Scientist: The target is a DUF6907 domain-containing protein from Streptomyces, possibly just one domain of it. Our binder is a helical minibinder of 67 residues.

Target sequence: MNEPRTVTLATVDHGDVTVPEPAWCAGHDDHVPVHRSDLTHYGPETTLAFRGTVLHRFLIGQAPYAALDTRELCGYLLQEEYAVSITPADLDAFAAALVEHAAVLRHQARELSVLLAGGAQ

Starting binder: DEEIERAAAEILEKMKKYFRKLKNGKEYFEKIIYSPILLYLEVKSLSSDLSNKEIVRIVQIIRDLFR

Folding the sequences together gives this model.
């Protein structure tokens, strides 16, 4: 039987804080001491990239002690500006990339729904 | 590190200039600044060739300015 995972993270204002480590969290190997209100969990990032430019970023995340943001698990989406002239072949390739990315986001939406439905458990 | 602090100042200025020009830009700027996660994504998008640890440190510097 698996025990709940925890992680201990250094803070600049509350010493070391031990919190649950969600199963979806990508980890904290790059952690640096921050204020407790800035402690975060990130899931793996999903990106849309085309011709070397990242156009979309998405991850599931949580900041359990946030002061001015939600403390609940949610999705975080960033969209970049993008303007190019494009050939017919590159337009077809871009369309294929968009279709693949949409499928990933639909999967992430379903995963997030499952996590939120089970989070009260 | 002075280089990381300079990068943070440059990124913050880019954000300020961009959102100043937008309708409701102040609200969008504040939403990003007040979310450590949205700010992480924003810094990552405005950066190139920075390690994840460097990005996290930049987020910390900017967050501390608005704490």
């Amino acid at each position: 039987m698996n025990e709940p995972r925890t992680v201990t993270l250094a803070t600049v204002d509350h010493g070391d804080v031990t919190v649950p480590e969600p199963a979806w969290c990508a980890g904290h190997d790059d952690h640096v001491p921050v204020h407790r209100s800035d402690l975060t969990h990130y899931g793996p990032e999903t990106t849309l990239a085309f011709r070397g430019t990242v156009l979309h970023r998405f991850l599931i995340g949580q900041a359990p002690y946030a002061a001015l943001d939600t403390r609940e698990l949610c999705g975080y989406l960033l969209q970049e500006e993008y303007a190019v002239s494009i050939t017919p072949a590159d337009l077809d390739a871009f369309a294929a990339a968009l279709v693949e990315h949409a499928a990933v986001l639909r999967h992430q939406a379903r995963e997030l729904s499952v996590l939120l439905a089970g989070g009260a458990q | 590190d002075e280089e990381i602090e300079r990068a943070a100042a440059e990124i913050l200025e880019k954000m300020k200039k961009y959102f100043r020009k937008l309708k409701n830009g102040k609200e969008y700027f504040e939403k990003i600044i007040y979310s450590p996660i949205l700010l992480y994504l924003e810094v990552k998008s405005l950066s190139s060739d920075l390690s994840n640890k460097e990005i996290v440190r930049i987020v910390q510097i900017i967050r501390d300015l608005f704490r």

Where do they meet?

Colleague: The binder's third helix lies across target strands bearing Leu59, Tyr76 and Leu78, while its fourth follows the target from Asp30 to Asp38. Every structure and binding outcome here comes from computation, with nothing measured.

Scientist: Each variant makes replacements in the template, our best binder so far. Does affinity fall with tryptophan in place of Ile37, alanine in place of Leu41, tryptophan in place of Glu42 and methionine in place of Lys53?

Colleague: Yes, predicted affinity drops sharply, and no reliable complex emerges. Ile37 and Leu41 normally cover the target's strands, so crowding one spot while hollowing out the other may be responsible.

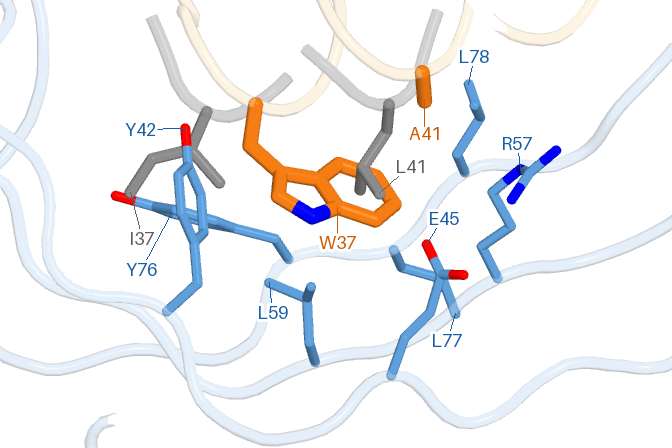
Tryptophan in place of Ile37 and alanine in place of Leu41 near target Tyr42, Leu59 and Tyr76, with old side chains gray, new ones orange and target residues blue. The close-ups each come from a single predicted structure, whose polar contacts are dashed; the text goes by what most predictions agree on, which may be fewer bonds.

Scientist: Is lysine in place of Arg67 better, worse or a tie?

Colleague: A predicted tie, so arginine stays. Lysine loses a hydrogen bond to target His35 but keeps the one to Ser37 and the salt bridge with Asp38, which apparently suffices.

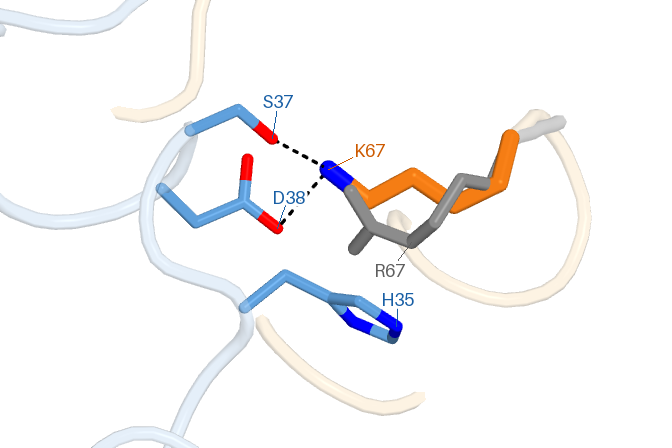
Lysine in place of Arg67, beside target His35, Ser37 and Asp38.

Scientist: Does the binder stick better with phenylalanine in place of Tyr34, glycine in place of Ile37, arginine in place of Tyr40 and tyrosine in place of Glu42?

Colleague: No, modelled binding worsens. Phe34 and Arg40 keep their predecessors' contacts, and the new tyrosine meets target Leu78. Glycine, however, gives up the packing against target Thr40, Tyr42 and Tyr76, making it the likeliest cause.

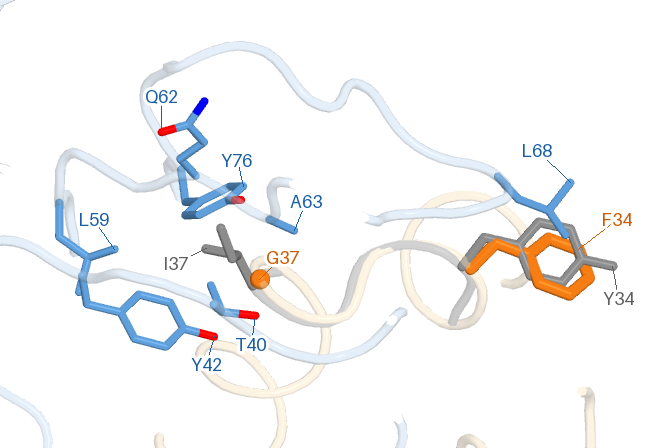
Glycine in place of Ile37 and phenylalanine in place of Tyr34, near target Tyr42, Leu68 and Tyr76.

Scientist: Are valine in place of Leu41, aspartate in place of Asn52 and proline in place of Val56 likely to strengthen binding?

Colleague: No, they probably weaken it greatly. The shorter valine misses target Tyr76, aspartate brings negative charge near target Asp30, and proline may distort the fourth helix.

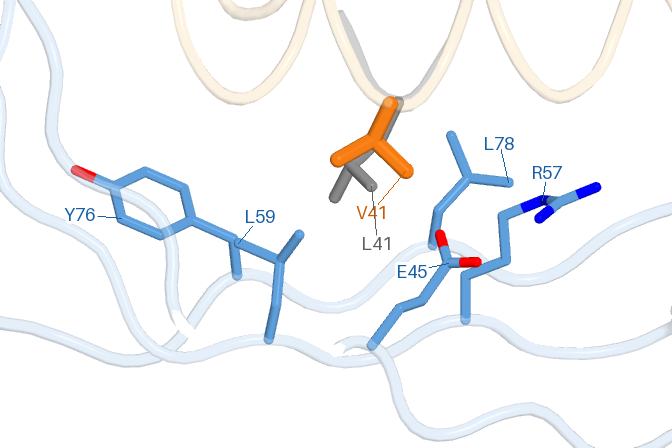
Valine in place of Leu41, near target Leu59, Tyr76 and Leu78.

Scientist: Does threonine in place of Ile37 reduce affinity?

Colleague: No, predicted affinity holds steady, and the template stands. Threonine loses touch with target Thr40, Gly61 and Gln62 but still rests against Tyr42 and Tyr76, suggesting a small branched side chain is enough.

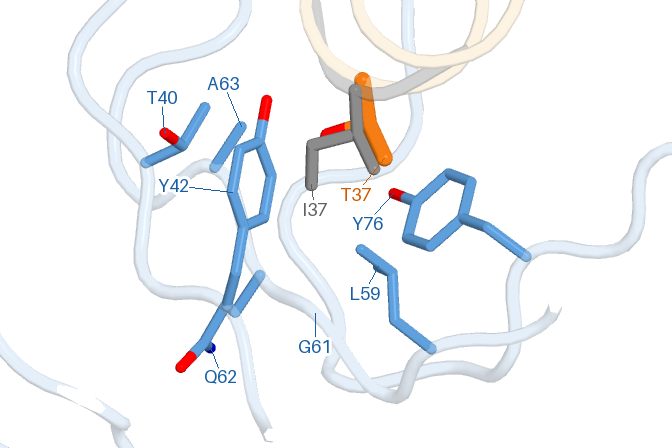
Threonine in place of Ile37, near target Tyr42 and Tyr76.

Scientist: How would you tag glutamine in place of Tyr18, histidine in place of Leu41 and lysine in place of Arg67?

Colleague: Far worse in the prediction, with no dependable binding arrangement. Lysine alone is tolerated, so suspicion falls on polar histidine against the target's leucines, or on losing Tyr18's hydrogen bond to target Glu81.

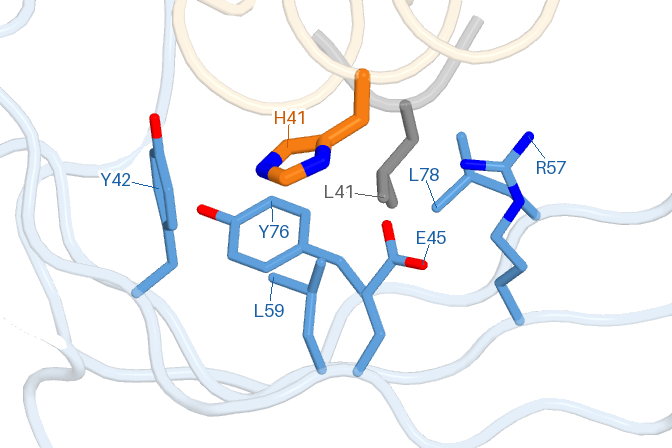
Histidine in place of Leu41, near target Leu59, Tyr76 and Leu78.

Scientist: Do histidine in place of Tyr18, valine in place of Leu41 and serine in place of Arg67 improve binding?

Colleague: No, computed binding is much poorer. His18 touches target Glu81 without hydrogen bonding, valine again misses target Tyr76, and serine abandons the target's His35, Ser37 and Asp38. All three could contribute.

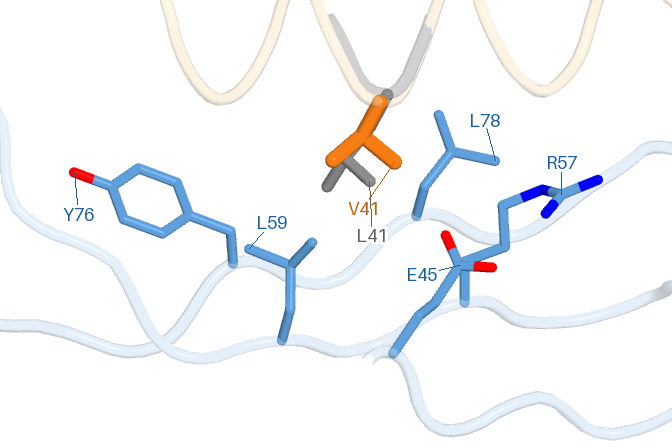
Valine in place of Leu41, beside target Arg57, Leu59 and Tyr76.

Scientist: Is binding likely to strengthen with methionine in place of Ser45, valine in place of Arg57 and glutamine in place of Arg63?

Colleague: No, it probably weakens severely, and the binder's placement becomes uncertain. Methionine cannot reproduce serine's hydrogen bonds to target Arg57 and Glu80. The replaced arginines also contact target Val32 and Asp38, so the cause is unresolved.

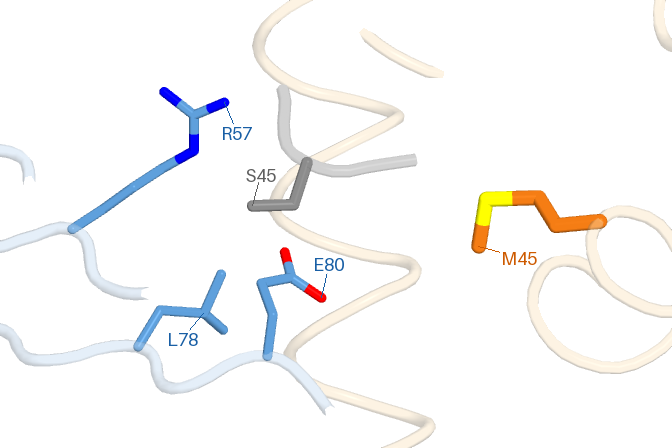
Methionine in place of Ser45, overlaid on the template's pose near target Arg57 and Glu80.

Scientist: Does affinity decrease with arginine in place of Tyr34, lysine in place of Pro36, phenylalanine in place of Gln60 and asparagine in place of Arg63?

Colleague: Yes, predicted affinity falls steeply, without a convincing complex. Tyr34 and Pro36 normally lie against target Leu68, Asp38 and Thr40, and flexible, charged chains may fit there poorly, though the other replacements could also matter.

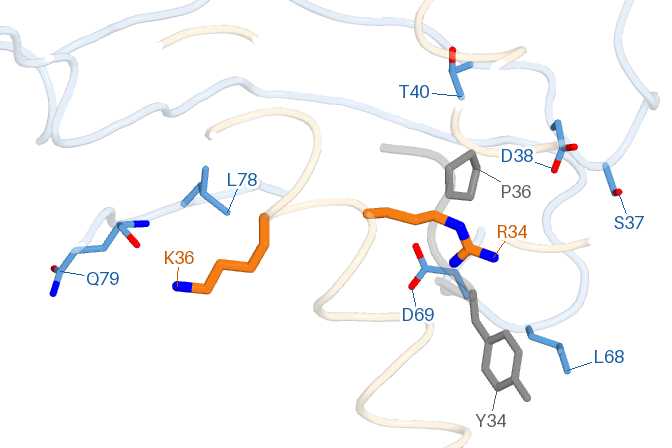
Lysine in place of Pro36 and arginine in place of Tyr34, overlaid on the template's pose near target Asp38, Thr40 and Leu68.

Scientist: Better, worse or tied for proline in place of Ser48?

Colleague: Better, as modelled, and it becomes the template. Neither residue keeps contact with the target, and target Val32 merely trades binder Lys53 for Gln60. The contacts don't explain the gain, though proline may stiffen this loop.

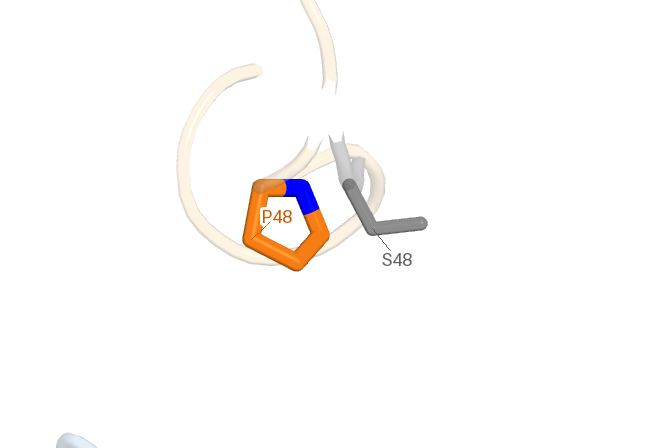
Proline in place of Ser48, with no target residue close enough to draw.

Scientist: Does it stick better with arginine in place of Lys31, arginine in place of Tyr40, threonine in place of Ser45 and asparagine in place of Val56?

Colleague: Yes, predicted binding improves, and all four carry forward. Arg40 adds a hydrogen bond to target Tyr42, and Asn56 adds one to target Asp30's backbone. Thr45 keeps the bond to target Arg57 but now only rests against Glu80, while Arg31 makes no lasting contact. The new bonds may outweigh some lost packing nearby.

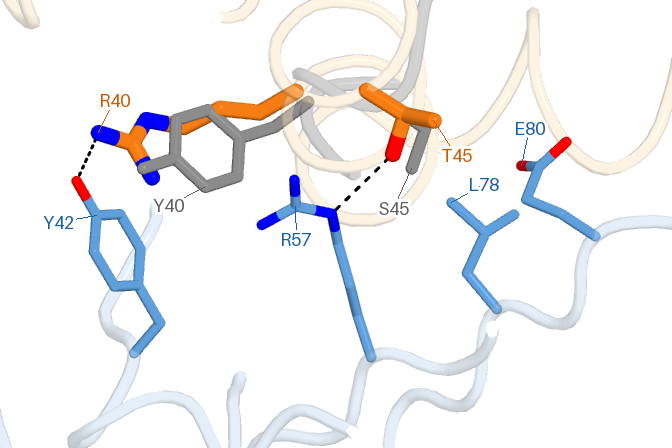
Threonine in place of Ser45 and arginine in place of Tyr40, near target Tyr42, Arg57 and Glu80.

Scientist: Are lysine in place of Tyr18, methionine in place of Leu41 and leucine in place of Arg63 likely to strengthen binding?

Colleague: Yes, likely, and this is the new template. Lys18 trades contact with target Glu81 for a salt bridge with Glu80. Met41 reaches further, adding target Phe58 and Tyr76. Leu63 still touches target Asp38, without the salt bridge.

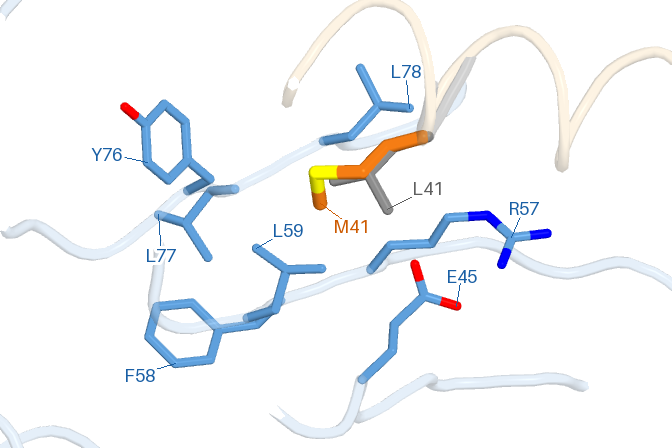
Methionine in place of Leu41, near target Phe58, Leu59, Tyr76 and Leu78.

Scientist: Does going back to leucine in place of Met41 reduce affinity?

Colleague: No, computed affinity barely moves, so methionine stays. Leucine loses target Phe58 and Tyr76 but keeps Arg57, Leu59 and Leu78. The previous gain therefore probably owes more to Lys18, Leu63 or both.

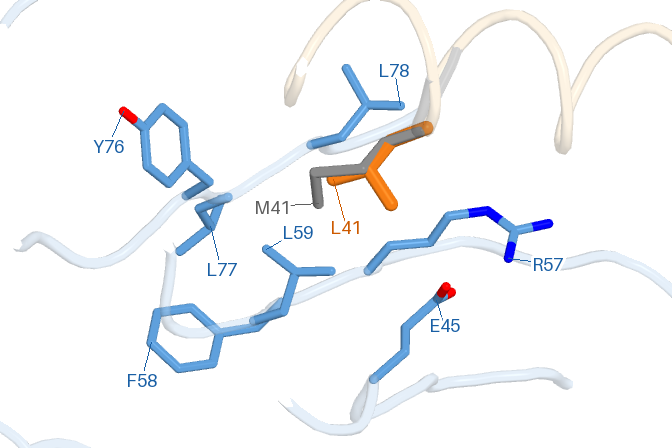
Leucine in place of Met41, near target Phe58, Leu59, Tyr76 and Leu78.

Scientist: What tag fits glutamine in place of Arg57, isoleucine in place of Gln60, glutamate in place of Leu63 and leucine in place of Arg67?

Colleague: Much worse, by prediction. Ile60 adds contact with target Asp38, but that acid now faces Glu63 and loses its salt bridge to Arg67, so repulsion plausibly contributes.

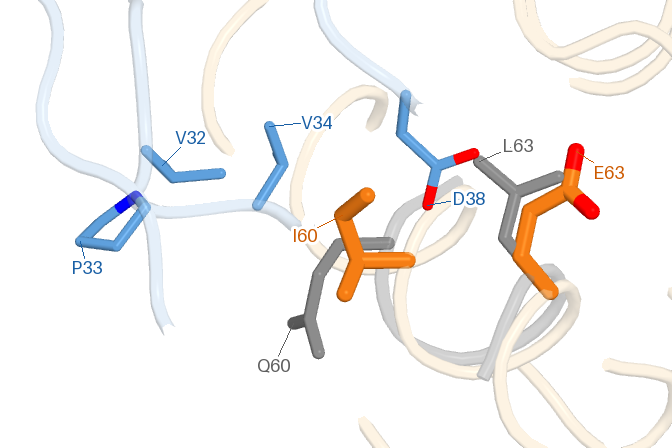
Isoleucine in place of Gln60 and glutamate in place of Leu63, near target Val34 and Asp38.

Scientist: Does methionine in place of Leu22 make it stick better?

Colleague: No, modelled binding stays roughly level, and leucine remains. Both side chains only graze target Glu81.

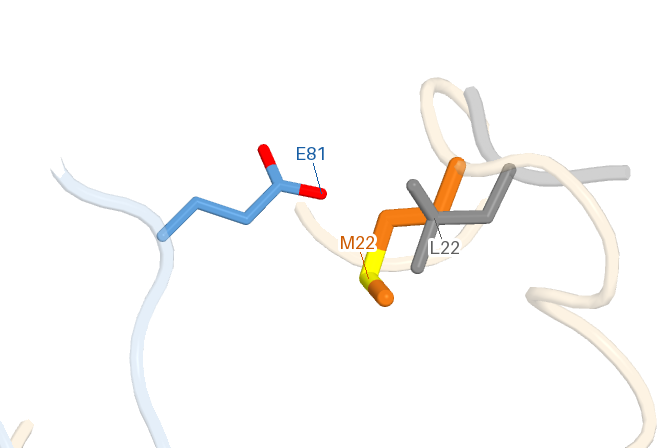
Methionine in place of Leu22, near target Glu81.

Scientist: Is stronger binding likely with histidine in place of Lys18, lysine in place of Ser35, glutamate in place of Ile37 and histidine in place of Leu63?

Colleague: No, it is expected to be far weaker, with no trustworthy placement. Glutamate could bury a charge against target Tyr76, and the template's bonds to target Glu80 and Asp69 are also at risk.

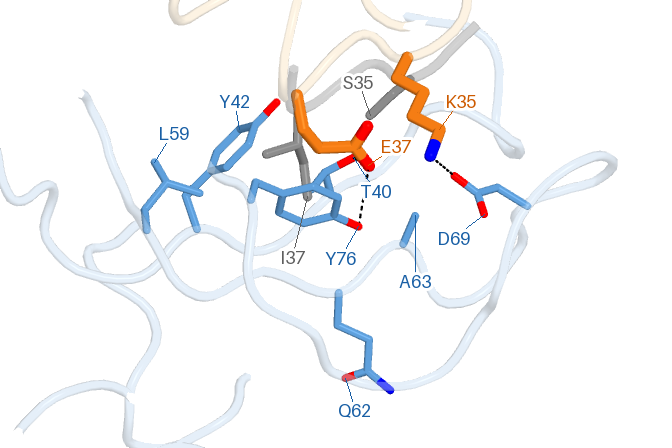
Glutamate in place of Ile37 and lysine in place of Ser35, near target Tyr42, Asp69 and Tyr76.

Scientist: Does affinity drop with glutamine in place of Ile32, glutamate in place of Asn52, asparagine in place of Arg57 and glycine in place of Arg67?

Colleague: Yes, predicted affinity drops heavily. Glycine forfeits the contacts with target His35, Ser37 and Asp38, and Glu52 loses asparagine's hydrogen bond to target Asp30. Either loss could matter.

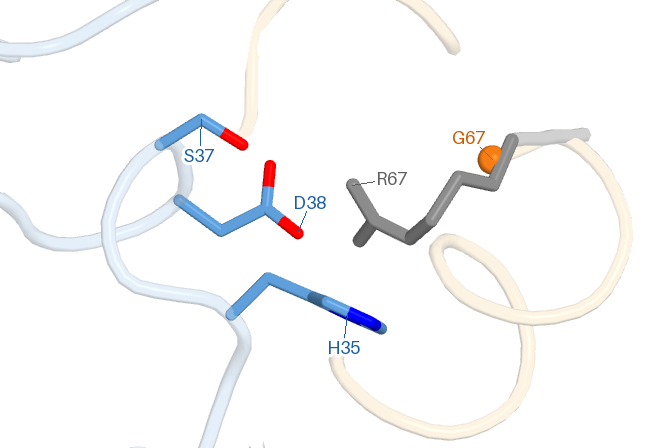
Glycine in place of Arg67, near target His35, Ser37 and Asp38.

Scientist: And your tag for histidine in place of Ser35, glycine in place of Pro36, asparagine in place of Leu38 and arginine in place of Lys53?

Colleague: Far worse, as computed. The new histidine keeps the hydrogen bond to target Asp69, and Arg53 gains one to target His31's backbone. But glycine loses target Asp38 and Thr40, and asparagine scarcely reaches target Tyr76, which may loosen the third helix's hold.

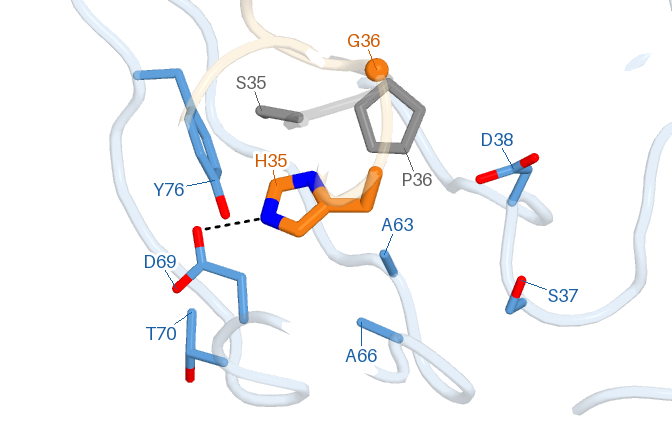
Histidine in place of Ser35 and glycine in place of Pro36, near target Asp38, Asp69 and Tyr76.

Scientist: Which design comes out best?

Colleague: The template with Lys18, Arg31, Arg40, Met41, Thr45, Pro48, Asn56 and Leu63. It is predicted to bind far better than the start, with a confidently modelled interface.

Its sequence: DEEIERAAAEILEKMKKKFRKLKNGKEYFERIIYSPILLRMEVKTLSPDLSNKEINRIVQIILDLFR

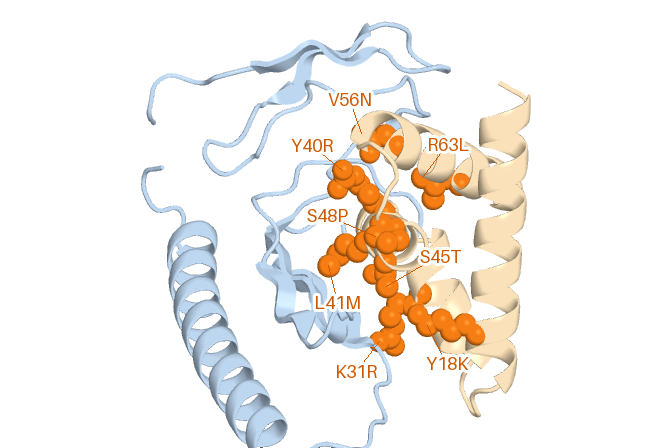
The final complex, with the target pale blue, the binder pale orange and side chains that differ from the start as orange spheres.

Scientist: What does this target want from a binder?

Colleague: The predictions favor leucine or methionine at binder position 41, over target Leu59 and Leu78, and isoleucine or threonine at 37, against target Tyr76, flanked by Pro36 and Leu38. They favor arginine or lysine at 67 for target Asp38, and proline at loop position 48. With evidence only from combined replacements, they also favor lysine at 18 for target Glu80, leucine at 63, and hydrogen-bonding side chains at 40, 45 and 56.

The things to avoid are likewise inferred from combinations: small or polar residues at 41, glycine, tryptophan or glutamate at 37, an uncharged residue at 67, and acids facing target Asp30 or Asp38.